# Designing a minibinder for a VLRF1 release factor domain

The target is an Actinobacteria/chloroflexi VLRF1 release factor domain-containing protein from Chloroflexota, possibly just one domain of it. Its site combines a helical face with neighboring loops and several arginines.

Target sequence: MLVSSRRRLDRLKVLRLLDALEATSGSATSLYMPPGVPVPEIEKTLDIASVGEEVLTDVYKWVSRSTTGAVLFWGEQGKYLVLPPFPITEKLFCSGYDVEPLRSLLQREYVVGLILLRLGAYAIGVFRGEKLLSSKVGTGHIHSRHRKGGSSQRRFERGREKQVESFFGRVCSRVRERLEPYLGQLDYVVYGGERYTLLAFRKQCEFLGAIDDRTLRSSVNVREPRQATLEAAIGQVWSSEVIQWQV

Starting 64-residue binder: MKREEKKEIYEALQELQKELDKKGGFVSDYKDFYDYVYDAVDNGTLPAKELLRLVKKAIEELKK

Predicted starting complex, target first:
């Protein structure tokens, strides 16, 4: 068992890691893999890098699991797999610690839409890099599900369903208001909040079709959509998973 | 669990990801299922054939 650590690192910590790798000497390989690379192709890519058998399976796991792809830095001075915040777009095989494509990705001023949602609360933001450009936060009333059976339960459930539908309509309107002016600039959209609520909302809001092509497939973990949590969540959006093996 | 068995399970999980994408779903919507399977592979708590069957069943349920 050779997996030494897995950490979630913020953008600046990853940039410092890249600076440190770039400063080392010695032989190394850098592999950039776009998302969705099939497992057999991952194996071929790793054979080229001469990754040792004892770690191959672990690398397959992390690369196959990533929705943004991965960057492998493999050398005597450091062995890292980075799962970036935004998609790797080109497959690259490079001699040495070629950190520049990942550094450029992390330093690019992407325009990001962030939609946080739970039943009864939402927060919507547009960011350039980590700087907030526009936001909207709001709430809505949804009856709790505390009621027990009986003839009135069906009527209560239908009323609650209408409250949910109305709330999603309002959220959809707010999302359109905040994101539509940025459609020409918007690079990525990220969702956060309660999983089943997000799924139901995405099925109801037709506007989301306009941003579907740039929506990331994973979400940030946020419990309460508010202004403060919206501003904090962009840091999560920009973070990377970093797996490190002992050298 | 053997390396080839783990790879087969990971391939099936990627197929599940593709099916979720076709339906407009996200891997994060299935996090508990993905975590369960990955943990079982890591800890060797279930046979590979059984894990593969569970993943393929999830794919079939998603397709209907």
């Amino acid at each position: 068992m050779l997996v030494s650590s897995r950490r979630r690192l913020d953008r600046l910590k990853v940039l410092r890691l890249l600076d440190a790798l770039e400063a080392t000497s010695g032989s190394a390989t850098s592999l950039y893999m776009p998302p969705g690379v099939p497992v057999p192709e991952i194996e071929k890519t790793l054979d080229i890098a001469s990754v040792g058998e004892e770690v191959l399976t672990d690398v397959y796991k992390w690369v196959s699991r990533s929705t943004t792809g991965a960057v492998l830095f493999w050398g005597e001075q450091g062995k890292y797999l980075v799962l970036p915040p935004f998609p790797i777009t080109e497959k690259l095989f490079c001699s040495g610690y070629d950190v520049e494509p990942l550094r450029s990705l992390l330093q690019r001023e992407y325009v990001v839409g962030l939609i946080l949602l739970r039943l009864g609360a939402y927060a919507i933001g547009v960011f350039r890099g980590e700087k907030l450009l526009s936001s909207k936060v709001g709430t809505g009333h949804i009856h709790s599900r505390h009621r027990k059976g009986g003839s009135s339960q069906r009527r209560f459930e239908r009323g609650r369903e209408k409250q949910v539908e109305s709330f999603f309509g309002r959220v959809c309107s707010r999302v359109r208001e905040r994101l539509e002016p940025y459609l020409g600039q918007l690079d990525y959209v990220v969702y956060g909040g309660e999983r089943y609520t997000l799924l139901a909302f995405r099925k109801q809001c037709e506007f989301l079709g306009a941003i579907d092509d740039r929506t990331l497939r994973s979400s940030v973990n946020v419990r309460e959509p508010r202004q403060a949590t919206l501003e904090a969540a962009i840091g999560q959006v920009w973070s990377s998973e970093v797996i490190q093996w002992q050298v | 669990m053997k390396r080839e068995e783990k790879k087969e399970i990971y391939e099936a999980l990627q197929e599940l990801q593709k099916e979720l994408d076709k339906k407009g779903g996200f891997v994060s919507d299935y996090k508990d299922f993905y975590d369960y399977v990955y943990d079982a592979v890591d800890n060797g708590t279930l046979p590979a054939k059984e894990l593969l069957r569970l993943v393929k069943k999830a794919i079939e349920e998603l397709k209907k």

All structures and outcomes here are computed predictions, not measurements. Each mutant carries swaps in the binder and is compared with the reference, the best design so far.

## The two binder helices

Binder Y10, in the first helix, rests against target Y60 and K61. Does Y10N help or hurt?

It hurts predicted binding badly, and no reliable pose emerges. Small, polar asparagine probably cannot replace the ring's packing.

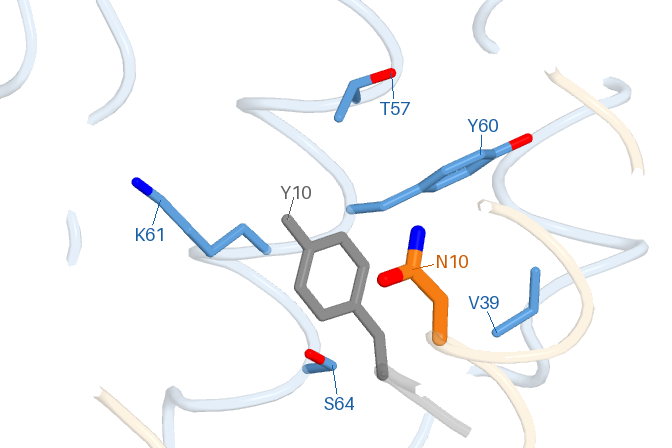
Y10N, with the old side chain gray, the new one orange, and target residues including Y60 and K61 blue. In every panel, a dashed line is a polar contact in that particular model; the description keeps to bonds found in a majority of the models.

Binder loop residue F26 touches target Y191, R202, T215, R217 and S218, while binder D32 and D42 pair with target R195 and K61. Do F26M, D32R and D42A leave affinity intact?

No, predicted affinity drops, and the pose is uncertain. Losing the ring, losing the acids or placing arginine near target R195 could each contribute.

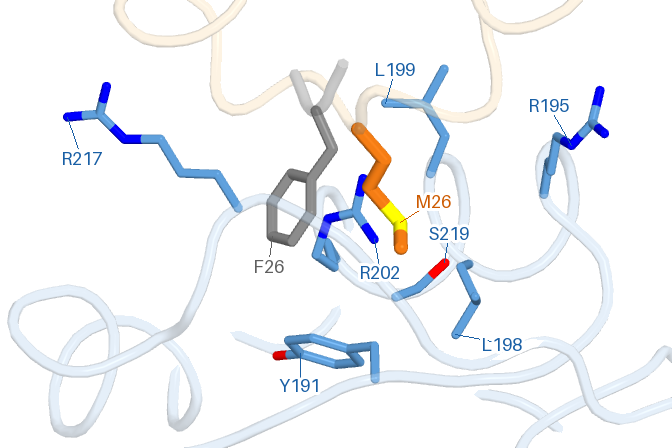
F26M laid onto the earlier pose, near target Y191, R202 and R217.

Binder K31, in the second helix, has no lasting contact with the target. What does K31L do to affinity?

It raises predicted affinity, and this mutant becomes the reference. Leucine lies against target R195, and binder Y38 gains hydrogen bonds to target S64 and the R65 backbone. Added packing or less positive charge near the arginine may be responsible.

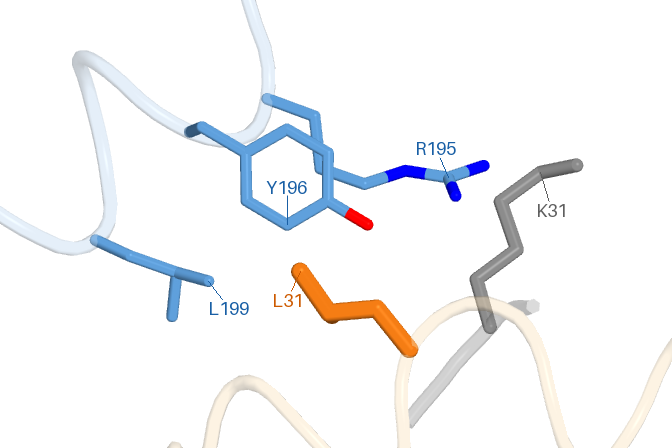
K31L beside target R195, Y196 and L199, with the old binder laid onto the new pose.

Binder Y10 sets its ring against target Y60 and K61. Does Y10F help or hurt?

It is predicted to hurt greatly. Phenylalanine keeps both contacts and adds target T57, though elsewhere the salt bridge from binder D32 to target R195 disappears. The hydroxyl seems to matter, but the local contacts do not show why.

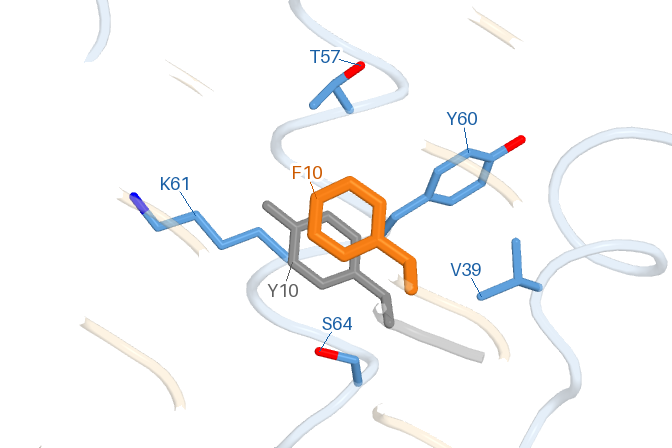
Y10F with target T57, Y60 and K61.

Binder K7 lies along target V39 and Y60 and forms a salt bridge with E43. Does K7R leave affinity intact?

No, modelled affinity falls sharply. Arginine retains target E43 and Y60 but loses V39, suggesting that its broad tip fits less well despite the same charge.

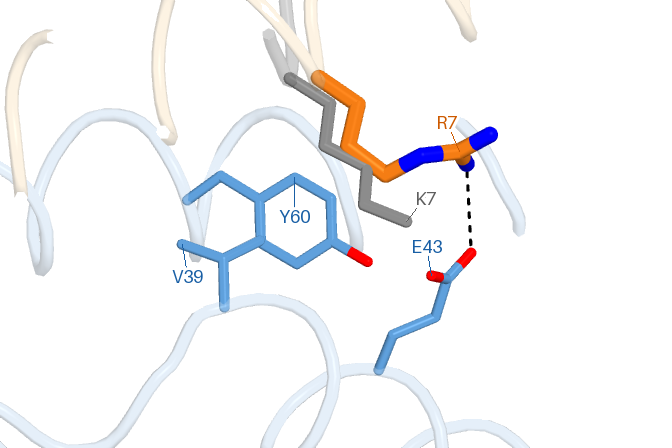
K7R with target V39, E43 and Y60.

Binder L31 touches target R195, while binder loop residues T45 and K64 have no stable partners there. What do L31I, T45V and K64R do to affinity?

They greatly reduce predicted affinity, leaving no dependable pose. Isoleucine's branching near the backbone may suit the helix poorly, but its effect is not isolated.

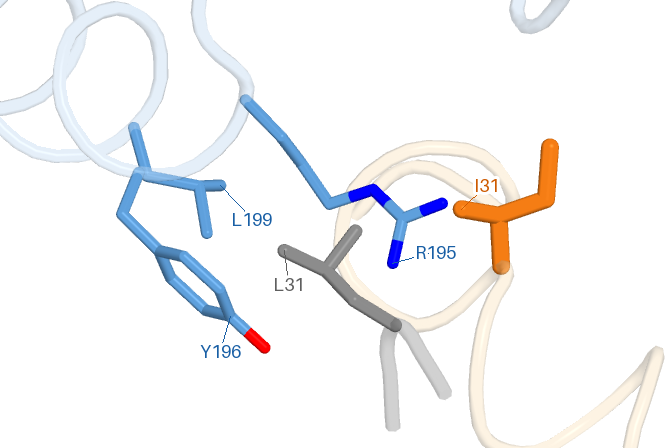
L31I laid onto the earlier pose, near target R195, Y196 and L199.

## Around target E53 and Y60

Binder R3, early in the first helix, leans on target E53. Does R3Y help or hurt?

It helps predicted binding greatly and joins K31L in the reference. Tyrosine nestles among target E43, I48, E53, L56, T57 and Y60, hydrogen bonding to E43 and Y60. The ring probably fills a partly hydrophobic pocket while its hydroxyl satisfies the polar rim.

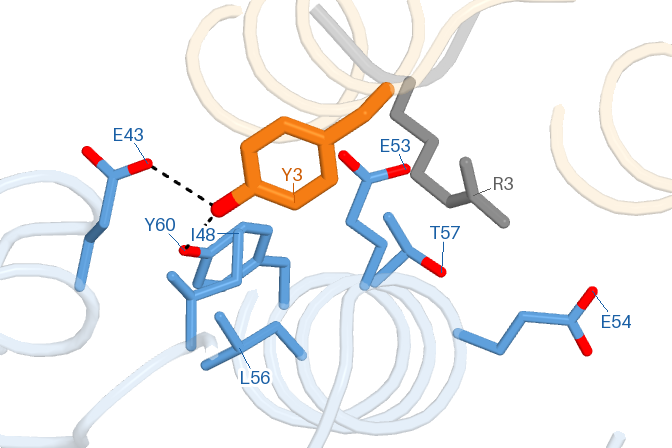
R3Y among target E43, I48, E53, L56 and Y60.

Binder E4 sits near the like-charged target E43, binder Y10 touches target T57, Y60 and K61, and binder Q14 hydrogen bonds to the target backbone at V37 and V39. Do E4D, Y10L and Q14R leave affinity intact?

No, computed affinity drops steeply, with no trustworthy pose. Losing both the ring and glutamine's amide is a plausible cause, though the swaps cannot be separated.

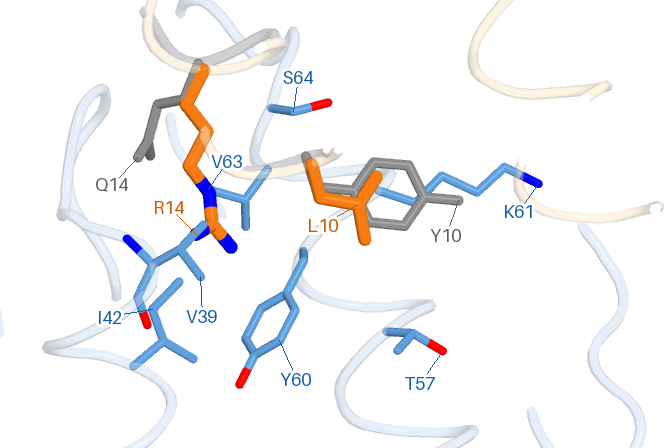
Q14R and Y10L laid onto the earlier pose, near target V39, Y60 and K61.

Binder Y10 meets target T57, Y60 and K61, binder E11 covers target V39 and P40, and binder L31 now touches target R65. What do Y10W, E11D and L31Y do to affinity?

They reduce expected affinity severely, and the binder cannot be placed with confidence. The larger rings may crowd the interface, or aspartate may be too short.

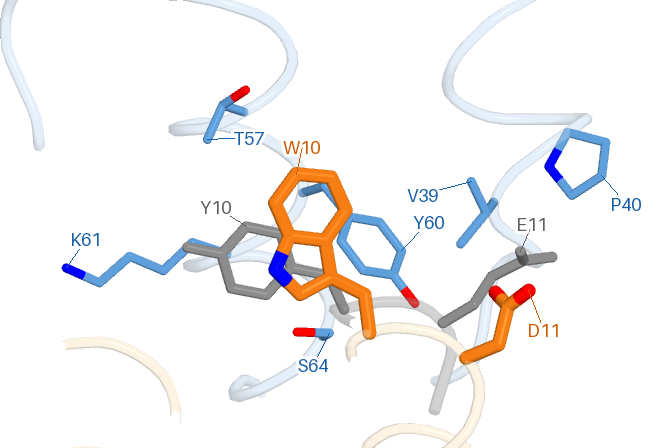
Y10W and E11D with target V39, P40, Y60 and K61.

Binder Y3 fills the target pocket by I48 and L56, bonding to E43 and Y60. Does Y3H help or hurt?

It hurts predicted binding. The pose shifts, and histidine touches target E53, T57 and Y60, with a hydrogen bond to T57. The smaller, more polar ring apparently cannot reach the hydrophobic lining.

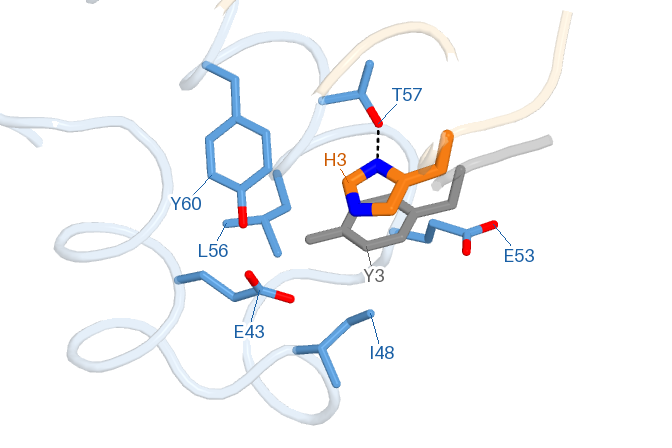
Y3H with target I48, E53, L56, T57 and Y60.

## The face spanning target V39, R65 and R195

Binder K6 touches target T57, and binder S28 touches target S218 and hydrogen bonds to S219. Binder Y38 lies against target K61 and R65, bonding to S64 and the K61 backbone. Do K6R, S28P and Y38I leave affinity intact?

No, predicted affinity drops. In a shifted pose, the new arginine pairs with target E54, proline meets target R195 and L199, and isoleucine retains target K61 and R65. The lost hydrogen bonds may outweigh these gains.

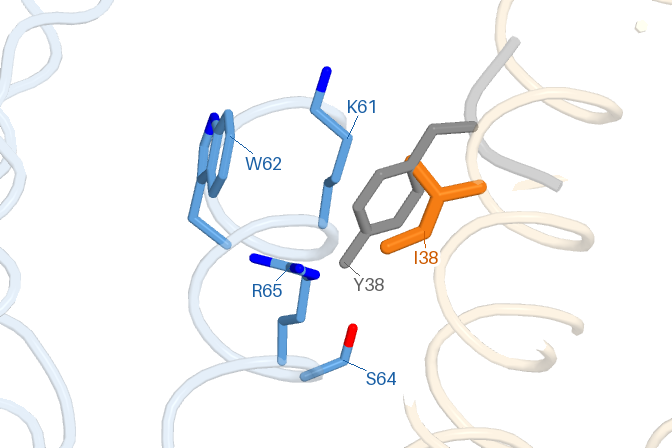
Y38I with target K61, S64 and R65.

Binder E11 contacts target V39 and P40, binder D29 meets target R195 through packing and a backbone hydrogen bond, and binder L31 touches target R65. What do E11D, D29H and L31I do to affinity?

They reduce modelled affinity by a wide margin. Aspartate reaches only target V39, histidine makes no lasting contact, and isoleucine moves to target R195. Several losses probably add up.

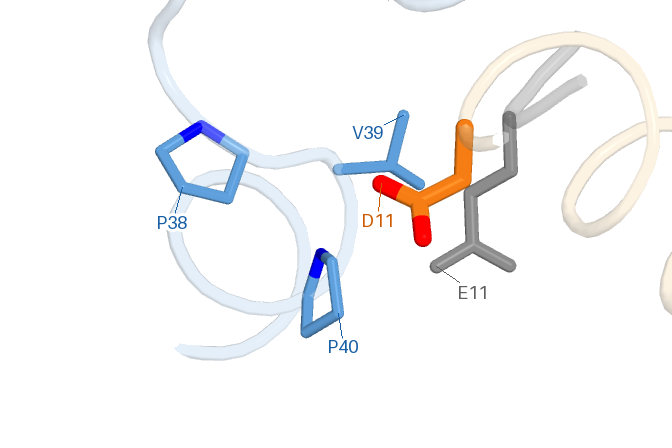
E11D with target P38, V39 and P40.

Binder Y3 both packs into its pocket and hydrogen bonds to target E43 and Y60. Does Y3F help or hurt?

It is predicted to hurt. Phenylalanine still touches target I48, E53, L56 and Y60 but cannot make those bonds, suggesting that the hydroxyl adds to what the ring provides.

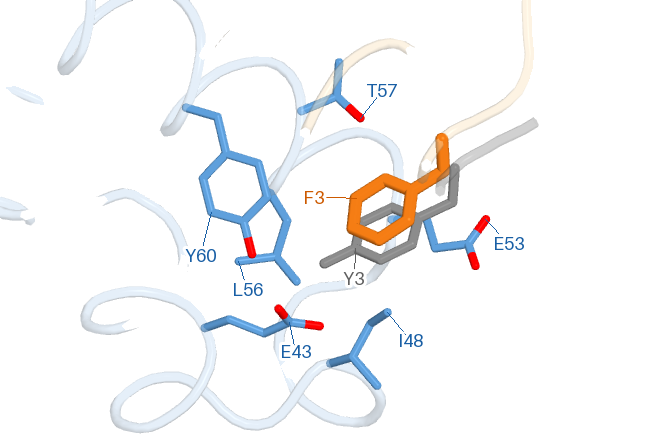
Y3F with target E43, I48, L56 and Y60.

Binder E11 rests on target V39 and P40, binder L20 has no regular target contact, and binder L31 touches target R65. Do E11M, L20I and L31K leave affinity intact?

No, predicted affinity actually increases, and all three swaps enter the reference. Methionine covers target V39 and P40, isoleucine stays out of steady contact, and the restored lysine only grazes target R65. Methionine plausibly suits that nonpolar patch better than glutamate, but no mutant isolates it.

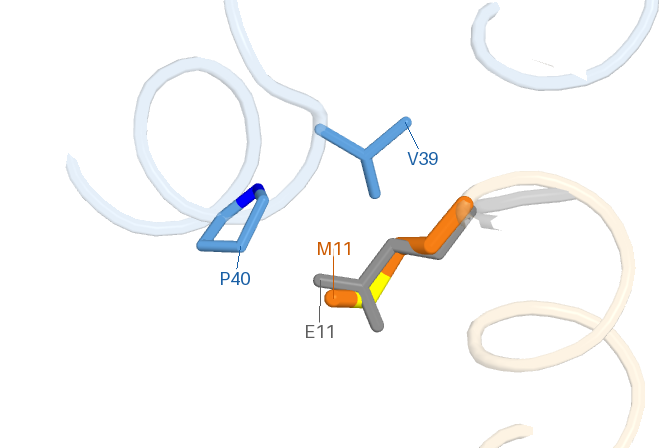
E11M with target V39 and P40.

Binder M11 now lies over target V39 and P40. What does M11F do to affinity?

It leaves predicted affinity about the same, so the reference keeps methionine. The ring adds target P38, but binder G24 and V27 lose backbone hydrogen bonds to target R217. Gains and losses may cancel.

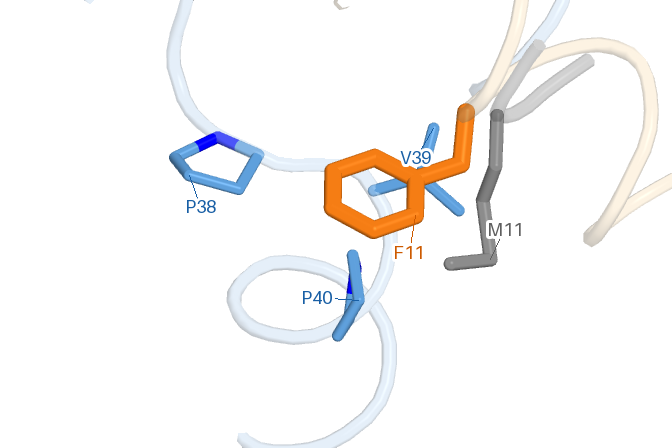
M11F with target P38, V39 and P40.

## From target R217 to E43

Binder Y10 contacts target T57, Y60 and K61, binder Q14 bonds to the target backbone at V37 and V39, and binder D21 pairs with target R217. Do Y10K, Q14D and D21I help or hurt?

They hurt computed binding severely, and no convincing pose remains. Likely reasons are that lysine brings like charge toward target K61, aspartate lacks glutamine's reach and hydrogen bond donor, and isoleucine cannot form a salt bridge.

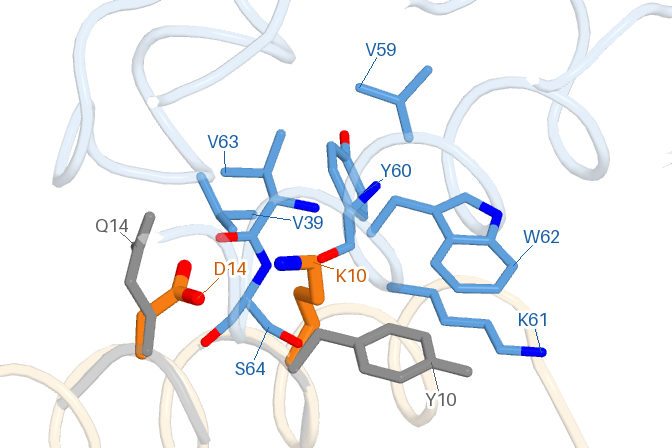
Q14D and Y10K laid onto the earlier pose, near target V39, Y60 and K61.

Binder Y3 occupies the pocket by target E43 and Y60. Binder V27 touches target R65 and bonds backbone to backbone with R217, while binder K31 brushes target R65. Do Y3R, V27D and K31E leave affinity intact?

No, predicted affinity falls a long way. Arginine pairs with target E53 and E54, aspartate pairs with target R217, and glutamate scarcely reaches target R195. The new salt bridges apparently cannot repay the lost packing and hydrogen bonds.

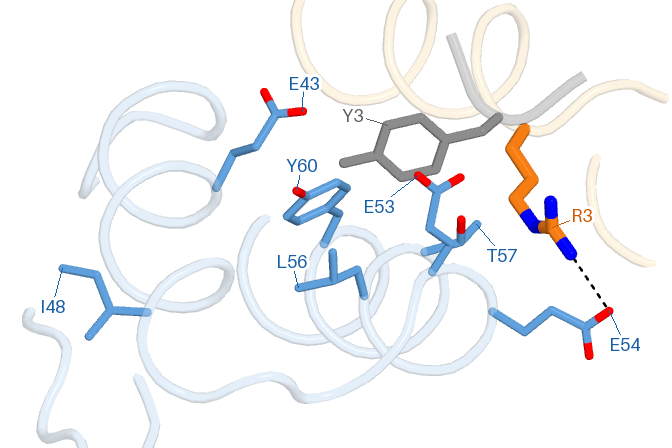
Y3R with target E43, E53, E54 and Y60.

Binder Y3 reaches target I48 and L56 and bonds to E43 and Y60. What does Y3R alone do to affinity?

It reduces predicted affinity. Arginine engages only target E53, by packing and a salt bridge. The loss is milder than with V27D and K31E included, suggesting that one or both add harm.

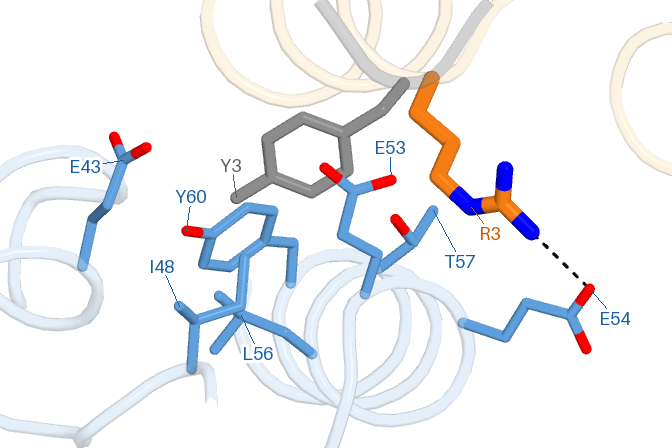
Y3R with target I48, E53, L56 and Y60.

## The whole interface

The best design is the mutant made with E11M, L20I and L31K. It differs from the start by R3Y, E11M and L20I, since position 31 returns to lysine. It is predicted to bind far better than the start, with a confidently modelled interface.

Final sequence: MKYEEKKEIYMALQELQKEIDKKGGFVSDYKDFYDYVYDAVDNGTLPAKELLRLVKKAIEELKK

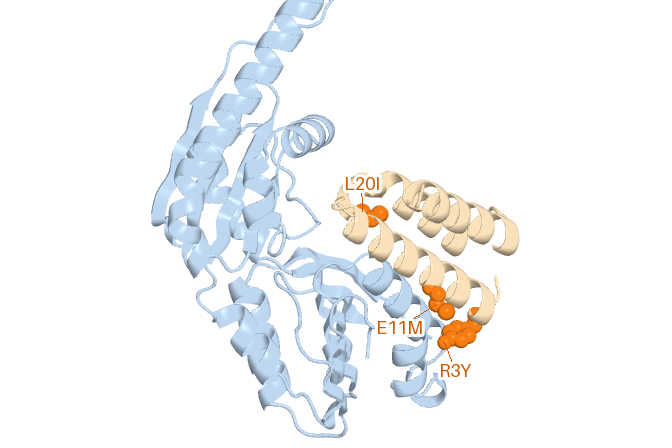
The final complex, with the target pale blue, the binder pale orange, and side chains that differ from the start as orange spheres.

On the binder's first helix, the predictions favor tyrosine at position 3 for pocket packing and hydrogen bonds, tyrosine at 10 against target Y60 and K61, and lysine over arginine at 7. At 11, methionine and phenylalanine serve about equally over target V39 and P40.

With less certainty, because they change only in combinations, the predictions favor keeping binder Q14, S28 and Y38 for hydrogen bonds, F26 and V27 for packing, and aspartates at 21, 29 and 42 facing the target's basic residues. Leucine at 31 helps in one setting but is dispensable. The models disfavor trading close packing for extra salt bridges, removing the hydroxyl from binder Y3 or Y10, and assuming that a similar side chain will fit equally well.